# Side-chain changes in a nanobody designed against WtpC

The target was WtpC, a molybdate/tungstate import ATP-binding protein from Thermoproteaceae: MALEVEGLEARRGRFRLYVERLVVNSVVAVVGRNGSGKTTLLDAIAGFIEARGRIVACGRDVSHLPPHRRGLAYVQSTPIDPPQRVGAFLRAVARLHGTEGLVDEVASRLGISHLLDRGRGLSTGQKQLVNLAAALLARPCAFLMDEPTSHLDWVNKRAFNDVVKRLGVPTLYVTHDPLEALYVADVLCVMEEGRLTKCVEKPTDAASAYRAAEEFALKLFKGVF

The starting binder was a nanobody (VHH): QLQLVESGGGLVQPGGSLRLSCAASGFNIEKSEMAWVRQPHGKGLEYIATIIGGSNKKYYSDSVKGRFTISRDNAKNTLYLQMNSLKPEDTAMYYCARLIQIGGPWLPYKGQGTQVTVSS

Backbone model:
């Protein structure tokens, strides 16, 4: 049991977020329009804004802890340039977390071993994979991912999401793109006006998958007309 | 250039008070995640107080909660730690730190520190 949220309530200006219960033990995608509260949800769980309720990570209540002590890895939509060569950066992170022996393995699993000597000139997709590698080396209880592919082309979006699917790390993945959510997630949730209105497990048979995808898409595109 | 310069440490009797200051340059503390970290001689680092960038959200370790207060003066770009009801176990080198999130993890950048000694 990686991440649980109960009675989470937060504000951002006049905007209000309320999530009665959310359990993240697989890839849980939250889909909603811009302004629906997706980033507010992640910021509240991470401890960046004032919030009420209970947040449990790896069986421990972290609601009172600062962001850097919650055991959660927050992957932003705009990847951060490493401050030094990729390998040196990853080793610095690993040193802080006792995972120095895993740097080469993590780089191999993410397909970035060839980048370890690079200091500059990384593509946005390469930067995001380097950021994800750093996050893994921190041994998080869960990922919080805020539109992690929004600045990537479709090839790099697919590559990033394939990594997320196979890593086996519990992940709360927010996106405005319902097709991306359907691809990456084990559980699909819809957020509207600060609330999770529906969550469904992704079906395994073709007929159920089609109906779930159609229902999910109709829900999200309801106001487009 | 990023710099953090701590001051205000010293020798104080148990039950006393001190106010530590941290002058920051090269970045805006108002928008930064800032912390006070202490290291007793021969022991590991302890994060004792954190203030979140862009908000007034503050966090304290159980060891100092109710006795210490973190604050900042954005006009002076200066971070403070008000320490009241000091105990001998508060004796440590105190560091001001900027917490930088790169990718997923947090990397601290700390200054040179200021010594606080609590003894009779």
């Amino acid at each position: 049991m990686a991440l649980e949220v109960e009675g989470l309530e937060a504000r951002r200006g006049r905007f209000r977020l309320y999530v009665e219960r959310l359990v993240v033990n697989s890839v849980v995608a939250v889909v909603g329009r811009n302004g629906s509260g997706k980033t507010t949800l992640l910021d509240a769980i991470a401890g960046f804004i004032e919030a009420r309720g209970r947040i449990v990570a790896c069986g421990r209540d972290v609601s009172h802890l600062p962001p850097h002590r919650r055991g959660l890895a927050y992957v932003q939509s705009t990847p951060i340039d490493p401050p030094q060569r990729v390998g040196a950066f990853l080793r610095a992170v690993a040193r802080l977390h006792g995972t120095e022996g895993l740097v080469d393995e993590v780089a191999s699993r993410l397909g970035i071993s060839h980048l370890l000597d690079r200091g500059r000139g990384l593509s946005t997709g390469q930067k995001q994979l380097v950021n994800l590698a750093a996050a893994l080396l921190a041994r998080p209880c869960a990922f919080l991912m805020d539109e992690p592919t929004s600045h990537l082309d479709w090839v790099n979006k697919r590559a990033f999401n394939d990594v997320v699917k196979r890593l086996g790390v519990p992940t709360l993945y927010v996106t405005h793109d319902p097709l991306e959510a359907l691809y990456v997630a084990d559980v699909l949730c819809v957020m509207e006006e600060g609330r999770l209105t529906k969550c469904v497990e992704k079906p395994t048979d073709a007929a159920s998958a089609y109906r779930a995808a159609e229902e999910f898409a109709l829900k999200l595109f309801k106001g487009v007309f | 250039q990023l710099q953090l310069v701590e001051s205000g440490g010293g020798l104080v009797q148990p039950g006393g008070s001190l106010r530590l200051s941290c002058a920051a340059s090269g970045f805006n503390i108002e928008k930064s995640e800032m912390a006070w970290v202490r290291q007793p001689h021969g022991k590991g680092l302890e994060y004792i107080a954190t203030i979140i960038g862009g908000s007034n959200k503050k966090y304290y370790s159980d060891s100092v909660k109710g006795r210490f207060t973190i604050s900042r003066d954005n006009a002076k770009n200066t971070l403070y730690l008000q320490m009241n009801s000091l105990k001998p176990e508060d004796t440590a080198m105190y560091y001001c730190a900027r917490l930088i999130q790169i990718g997923g993890p947090w990397l601290p950048y700390k200054g040179q520190g200021t010594q606080v000694t609590v003894s009779s």

The site included target loops around Phe48 and Pro66, helical Pro67 and His68, a strand carrying Tyr74, and a hydrophobic patch formed by Ile80, Phe89, Val93 and Ala134. Numbering is sequential along each chain, without an antibody scheme. All structures and binding outcomes here were computed, and none was measured. Each variant was built on the best design so far, the working design, and compared with it.

## Glu33Trp, Ile52Phe and Pro105Trp

Modeling suggested that, with Glu33Trp, Ile52Phe and Pro105Trp, the binder lost much of its affinity. Originally, binder Glu33 and Ile52 rested against target Phe48, while binder Pro105 met target Val93 and Ala134. The variant could not be placed reliably. The larger aromatics may have crowded the interface, though none was tested alone.

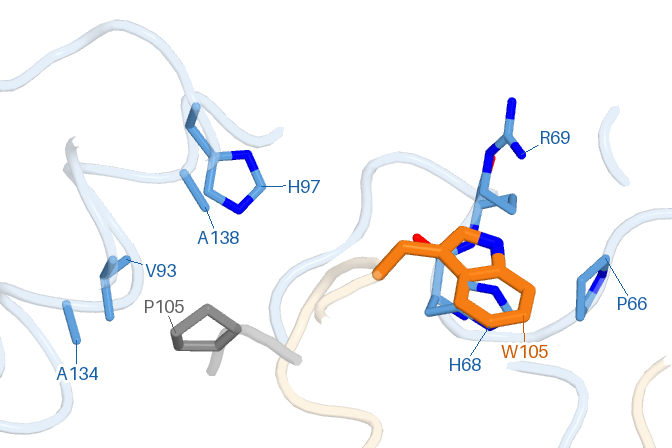
Pro105Trp laid onto the earlier pose, with the old side chain gray, the new one orange and target residues, including Val93, His97 and Ala134, blue. In every panel, a dashed line is a polar contact in that particular model; only those that persist from model to model count as bonds in the text.

## Tyr59Arg and Gly104Met

Predicted affinity following Tyr59Arg and Gly104Met turned out far lower. Binder Tyr59 had hydrogen-bonded to the target's Gly47 backbone and lain along its His64 to Pro67 stretch, while binder Gly104 grazed the target strand. No dependable pose remained, perhaps because the ring was lost or methionine lacked room.

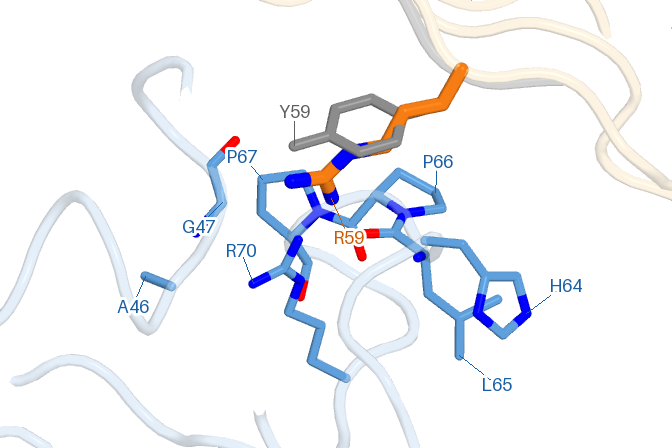
Tyr59Arg laid onto the earlier pose, with target Gly47, His64, Pro66 and Arg70.

## Thr50Gln and Gly104Ile

Thr50Gln with Gly104Ile sharply weakened predicted binding. Binder Thr50 had sat against target Pro66 and His68, and binder Gly104 near target Ala73, Tyr74 and Ala135. The binding mode became uncertain, and added bulk at either position could have been responsible.

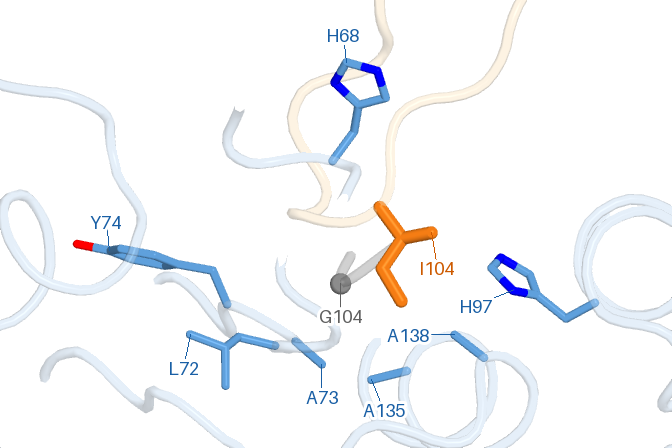
Gly104Ile laid onto the earlier pose, with target Ala73, Tyr74 and Ala135.

## Ser55Arg, Tyr59Phe and Pro108Ala

Once Ser55Arg, Tyr59Phe and Pro108Ala were introduced, the modeled interaction weakened. Binder Ser55 and Pro108 had only brushed target Phe48 and Leu96, respectively. Phenylalanine lacks tyrosine's hydroxyl, so losing the hydrogen bond to target Gly47 was a plausible cost, but the pose was too uncertain to tell.

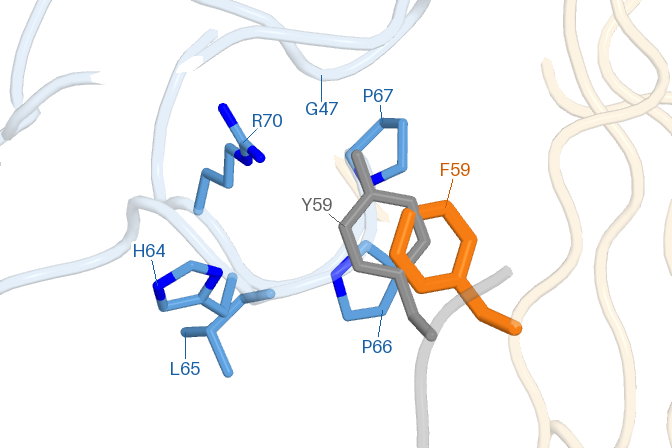
Tyr59Phe with target Gly47, His64, Leu65 and Pro66.

## Ile102Val

The next change was Ile102Val, and the computed outcome for binding was an improvement. Isoleucine had contacted target Ile80, Pro83 and Phe89, whereas valine kept only Phe89. The contacts alone did not explain the gain, though a smaller branched side chain may have let the binder loop settle more easily. This became the working design.

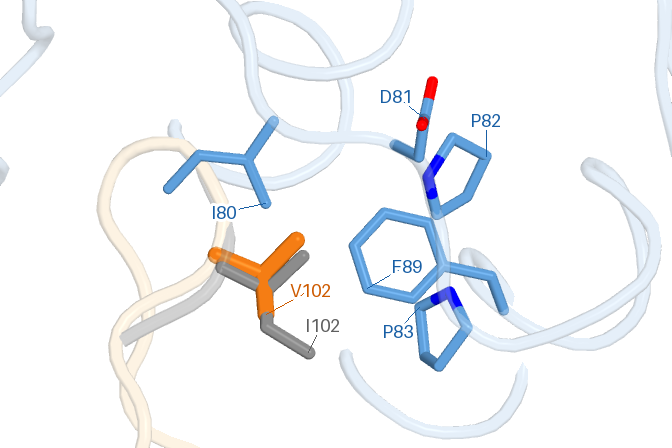
Ile102Val with target Ile80, Pro83 and Phe89.

## Ile52Leu

According to the model, Ile52Leu likely diminished binding a great deal. Both isomers lay against target Phe48 and Pro67, so no lost partner accounted for it. The position may have been sensitive to shape, since leucine branches farther from the backbone.

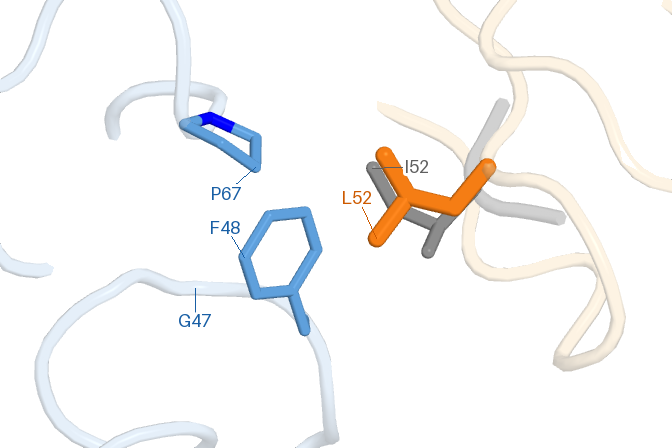
Ile52Leu with target Gly47, Phe48 and Pro67.

## Leu107Phe

Modeling suggested that Leu107Phe cost the binder affinity. Leucine had touched target Phe89, and the ring reached Val93 and Leu96 on the target as well. The broader hydrophobic contact did not pay off, possibly because the rigid ring fitted awkwardly against the helix.

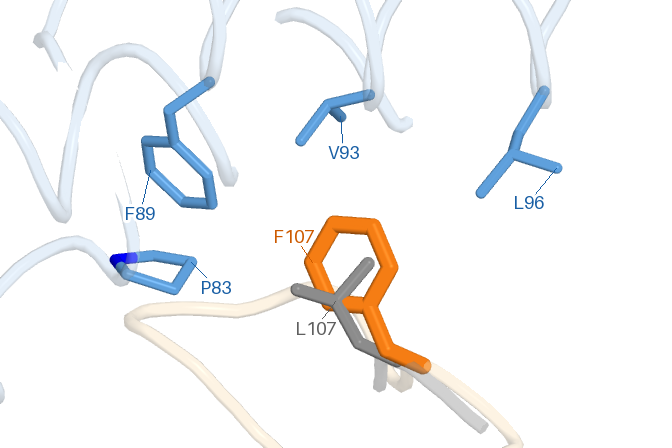
Leu107Phe with target Phe89, Val93 and Leu96.

## Gly103Arg

Computed affinity following Gly103Arg came out far lower. Glycine had skimmed target Tyr74, Val75, Ile80, Asn131 and Ala135, and with arginine the binder found no convincing placement. A long, charged side chain probably did not suit this largely nonpolar spot.

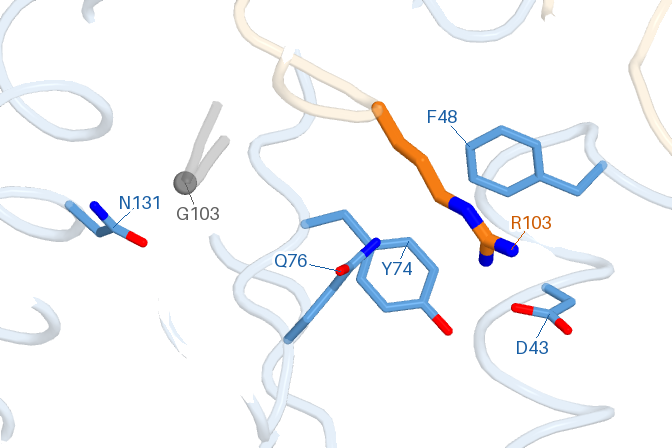
Gly103Arg laid onto the earlier pose, with target Asp43, Tyr74, Gln76 and Asn131.

## Gly54Arg, Lys57Leu and Val102Ile

Together, Gly54Arg, Lys57Leu and Val102Ile improved predicted binding. Where glycine had no stable partner, binder Arg54 formed a salt bridge with target Asp43 and leaned on target Phe48. Binder Leu57 traded lysine's salt bridge to target Glu50 for packing against that residue and its neighbor Ile49, which binder Ser55 now also reached. The restored Ile102 met target Ile80.

Since Val102Ile undid an earlier gain, the benefit probably came from position 54, position 57 or both. All three changes were carried forward.

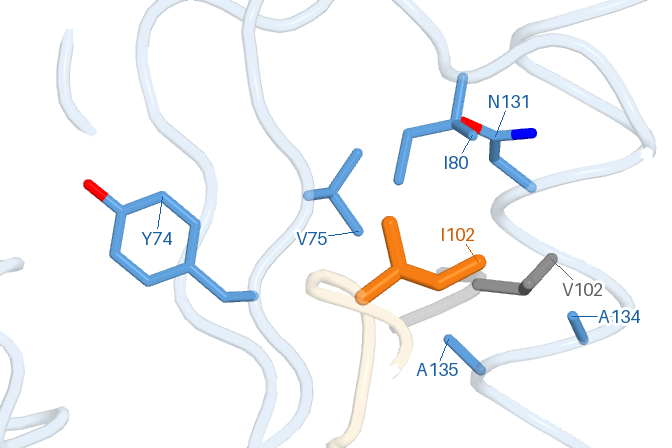
Val102Ile, with the old binder laid onto the new pose, beside target Tyr74, Ile80 and Asn131.

## Arg54Met, Leu99Lys and Leu107Gly

Once Arg54Met, Leu99Lys and Leu107Gly went in, the modeled interaction weakened severely, leaving no trustworthy pose. Methionine could not keep the salt bridge to target Asp43, lysine put a charge where leucine had met target His68, and glycine removed a side chain near target Leu96. Their separate costs were unknown.

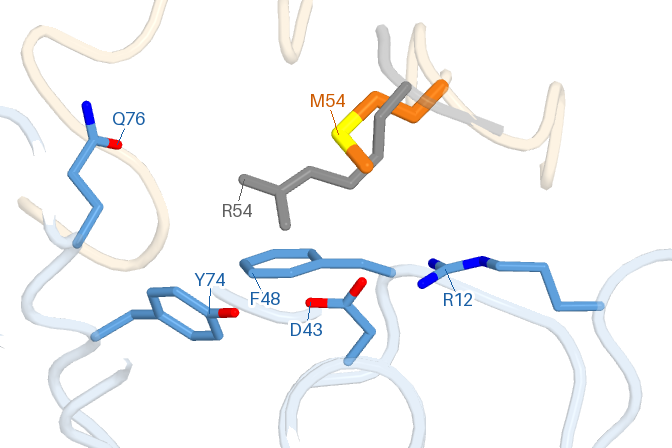
Arg54Met with target Arg12, Asp43 and Phe48.

## Glu33Asp

The binder next received Glu33Asp, and predicted binding showed essentially no change. The shorter acid kept its charge but only grazed target Phe48, while binder Gln101 gained contact with target Tyr74, perhaps in compensation. The working design kept Glu33.

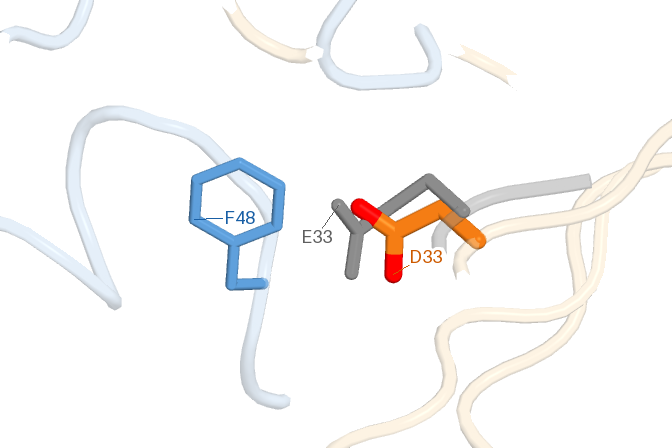
Glu33Asp with target Phe48.

## Gln101Leu and Ile102Val

By the model's account, Gln101Leu with Ile102Val likely enhanced binding. Binder Leu101, like the glutamine before it, made only glancing contacts around target Tyr74 and Ile80. Binder Val102 held target Ile80 and added Phe89, and binder Gly104 gained a backbone-to-backbone hydrogen bond with target Tyr74.

This suggested a loop better seated against the strand. It agreed with valine's earlier gain, although leucine's share was not isolated. Both changes entered the working design.

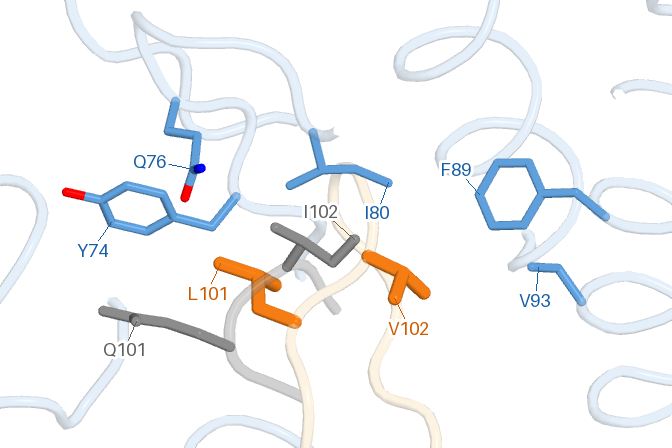
Ile102Val and Gln101Leu, with the old binder laid onto the new pose, beside target Tyr74, Ile80 and Phe89.

## Ile52Val and Tyr59Arg

Modeling indicated that, upon Ile52Val and Tyr59Arg, the binder lost affinity. Valine still met target Phe48 and Pro67. Arginine preserved the hydrogen bond to target Gly47, but lost the target's His64 and Pro67 and came close to its Arg70. Charge repulsion and reduced packing may both have contributed.

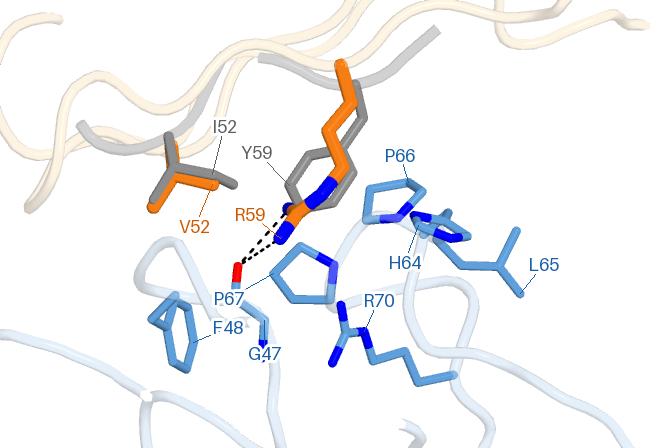
Tyr59Arg and Ile52Val with target Gly47, Phe48, Pro67 and Arg70.

## Ser55Val, Leu101Asn and Gly104Ile

Ser55Val, Leu101Asn and Gly104Ile greatly weakened computed binding. Valine lost the hydrogen bond that binder Ser55 had by then made to the target's Phe48 backbone, isoleucine lost glycine's backbone bond to target Tyr74, and asparagine stayed peripheral. Binder Arg54 also let go of target Asp43 and Phe48, and binder Tyr47 of target Pro66, suggesting a wider loosening.

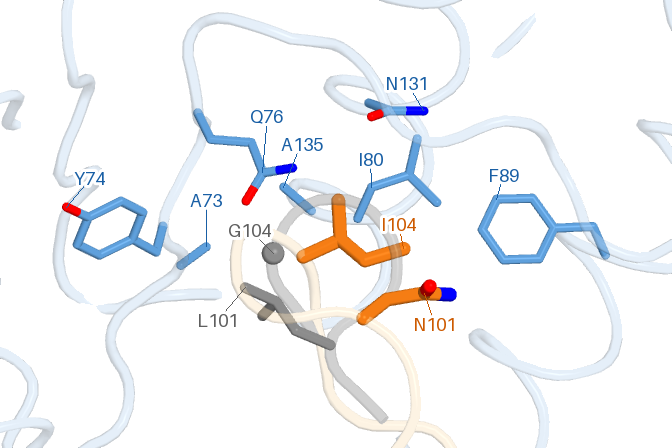
Gly104Ile and Leu101Asn with target Tyr74, Ile80 and Asn131.

## Arg54Ala and Leu99Val

Expected affinity following Arg54Ala and Leu99Val turned out about the same. Alanine gave up target Asp43 and Phe48, and binder Tyr47 lost target Pro66, while valine stayed against target His68. Either the salt bridge mattered less than it appeared to, or valine offset its loss. Neither change was kept.

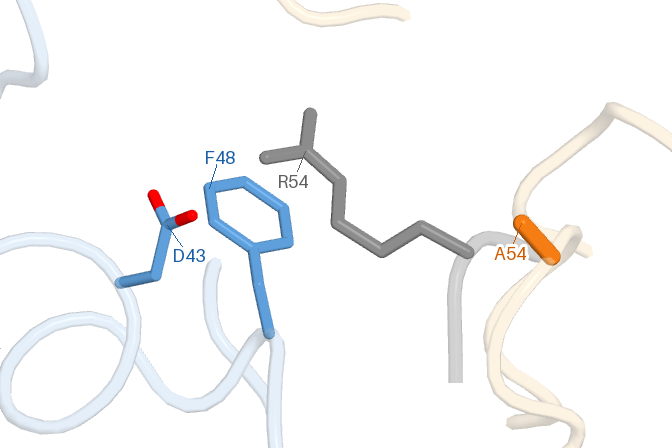
Arg54Ala with target Asp43 and Phe48.

## Glu33Lys

Glu33Lys weakened predicted binding drastically. Lysine still touched target Phe48, but the binder shifted: its Tyr47 and Thr50 left target Pro66, its Arg54 left target Phe48, and its Pro105 picked up target His97. As aspartate had been tolerated, charge reversal was a plausible cause, although no charged target partner was evident.

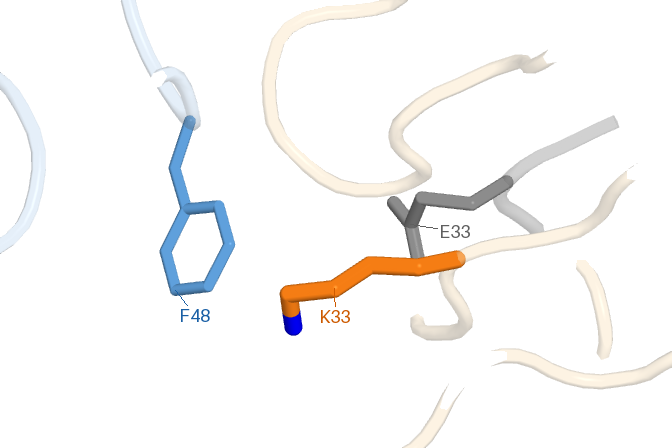
Glu33Lys with target Phe48.

## The final design and what the predictions favored

The best design carried Gly54Arg, Lys57Leu, Gln101Leu and Ile102Val, and was predicted to bind far better than the start, with a confidently modeled interface: QLQLVESGGGLVQPGGSLRLSCAASGFNIEKSEMAWVRQPHGKGLEYIATIIGRSNLKYYSDSVKGRFTISRDNAKNTLYLQMNSLKPEDTAMYYCARLILVGGPWLPYKGQGTQVTVSS

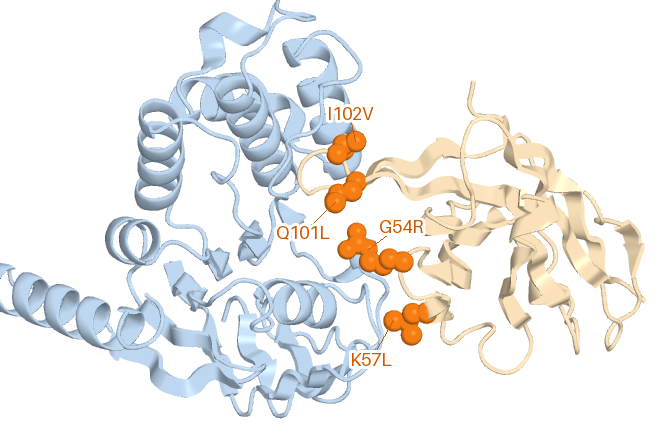
The final complex, with the target pale blue, the binder pale orange and the side chains changed from the start as orange spheres.

Around target Phe48 and the His64 to His68 stretch, the predictions favored closely fitting side chains, notably binder Ile52 and Tyr59, the latter also bonding to target Gly47. Binder Tyr47, Thr50, Leu99 and Trp106 completed that surface, and position 33 did best as an acid. Nearby, the favored combination was a hydrogen-bonding Ser55, a hydrophobic Leu57 and Arg54, whose salt bridge was not shown to be essential.

At the target's strand and hydrophobic patch, the predictions favored a compact binder loop: Val102 against target Ile80 and Phe89, glycines at 103 and 104 allowing a close backbone approach to target Tyr74, and Pro105 against the helices. They disfavored positive charge at binder positions 33 and 103 and probably 59, leucine at 52, phenylalanine at 107 and, judging only from combined changes, bulk at 104.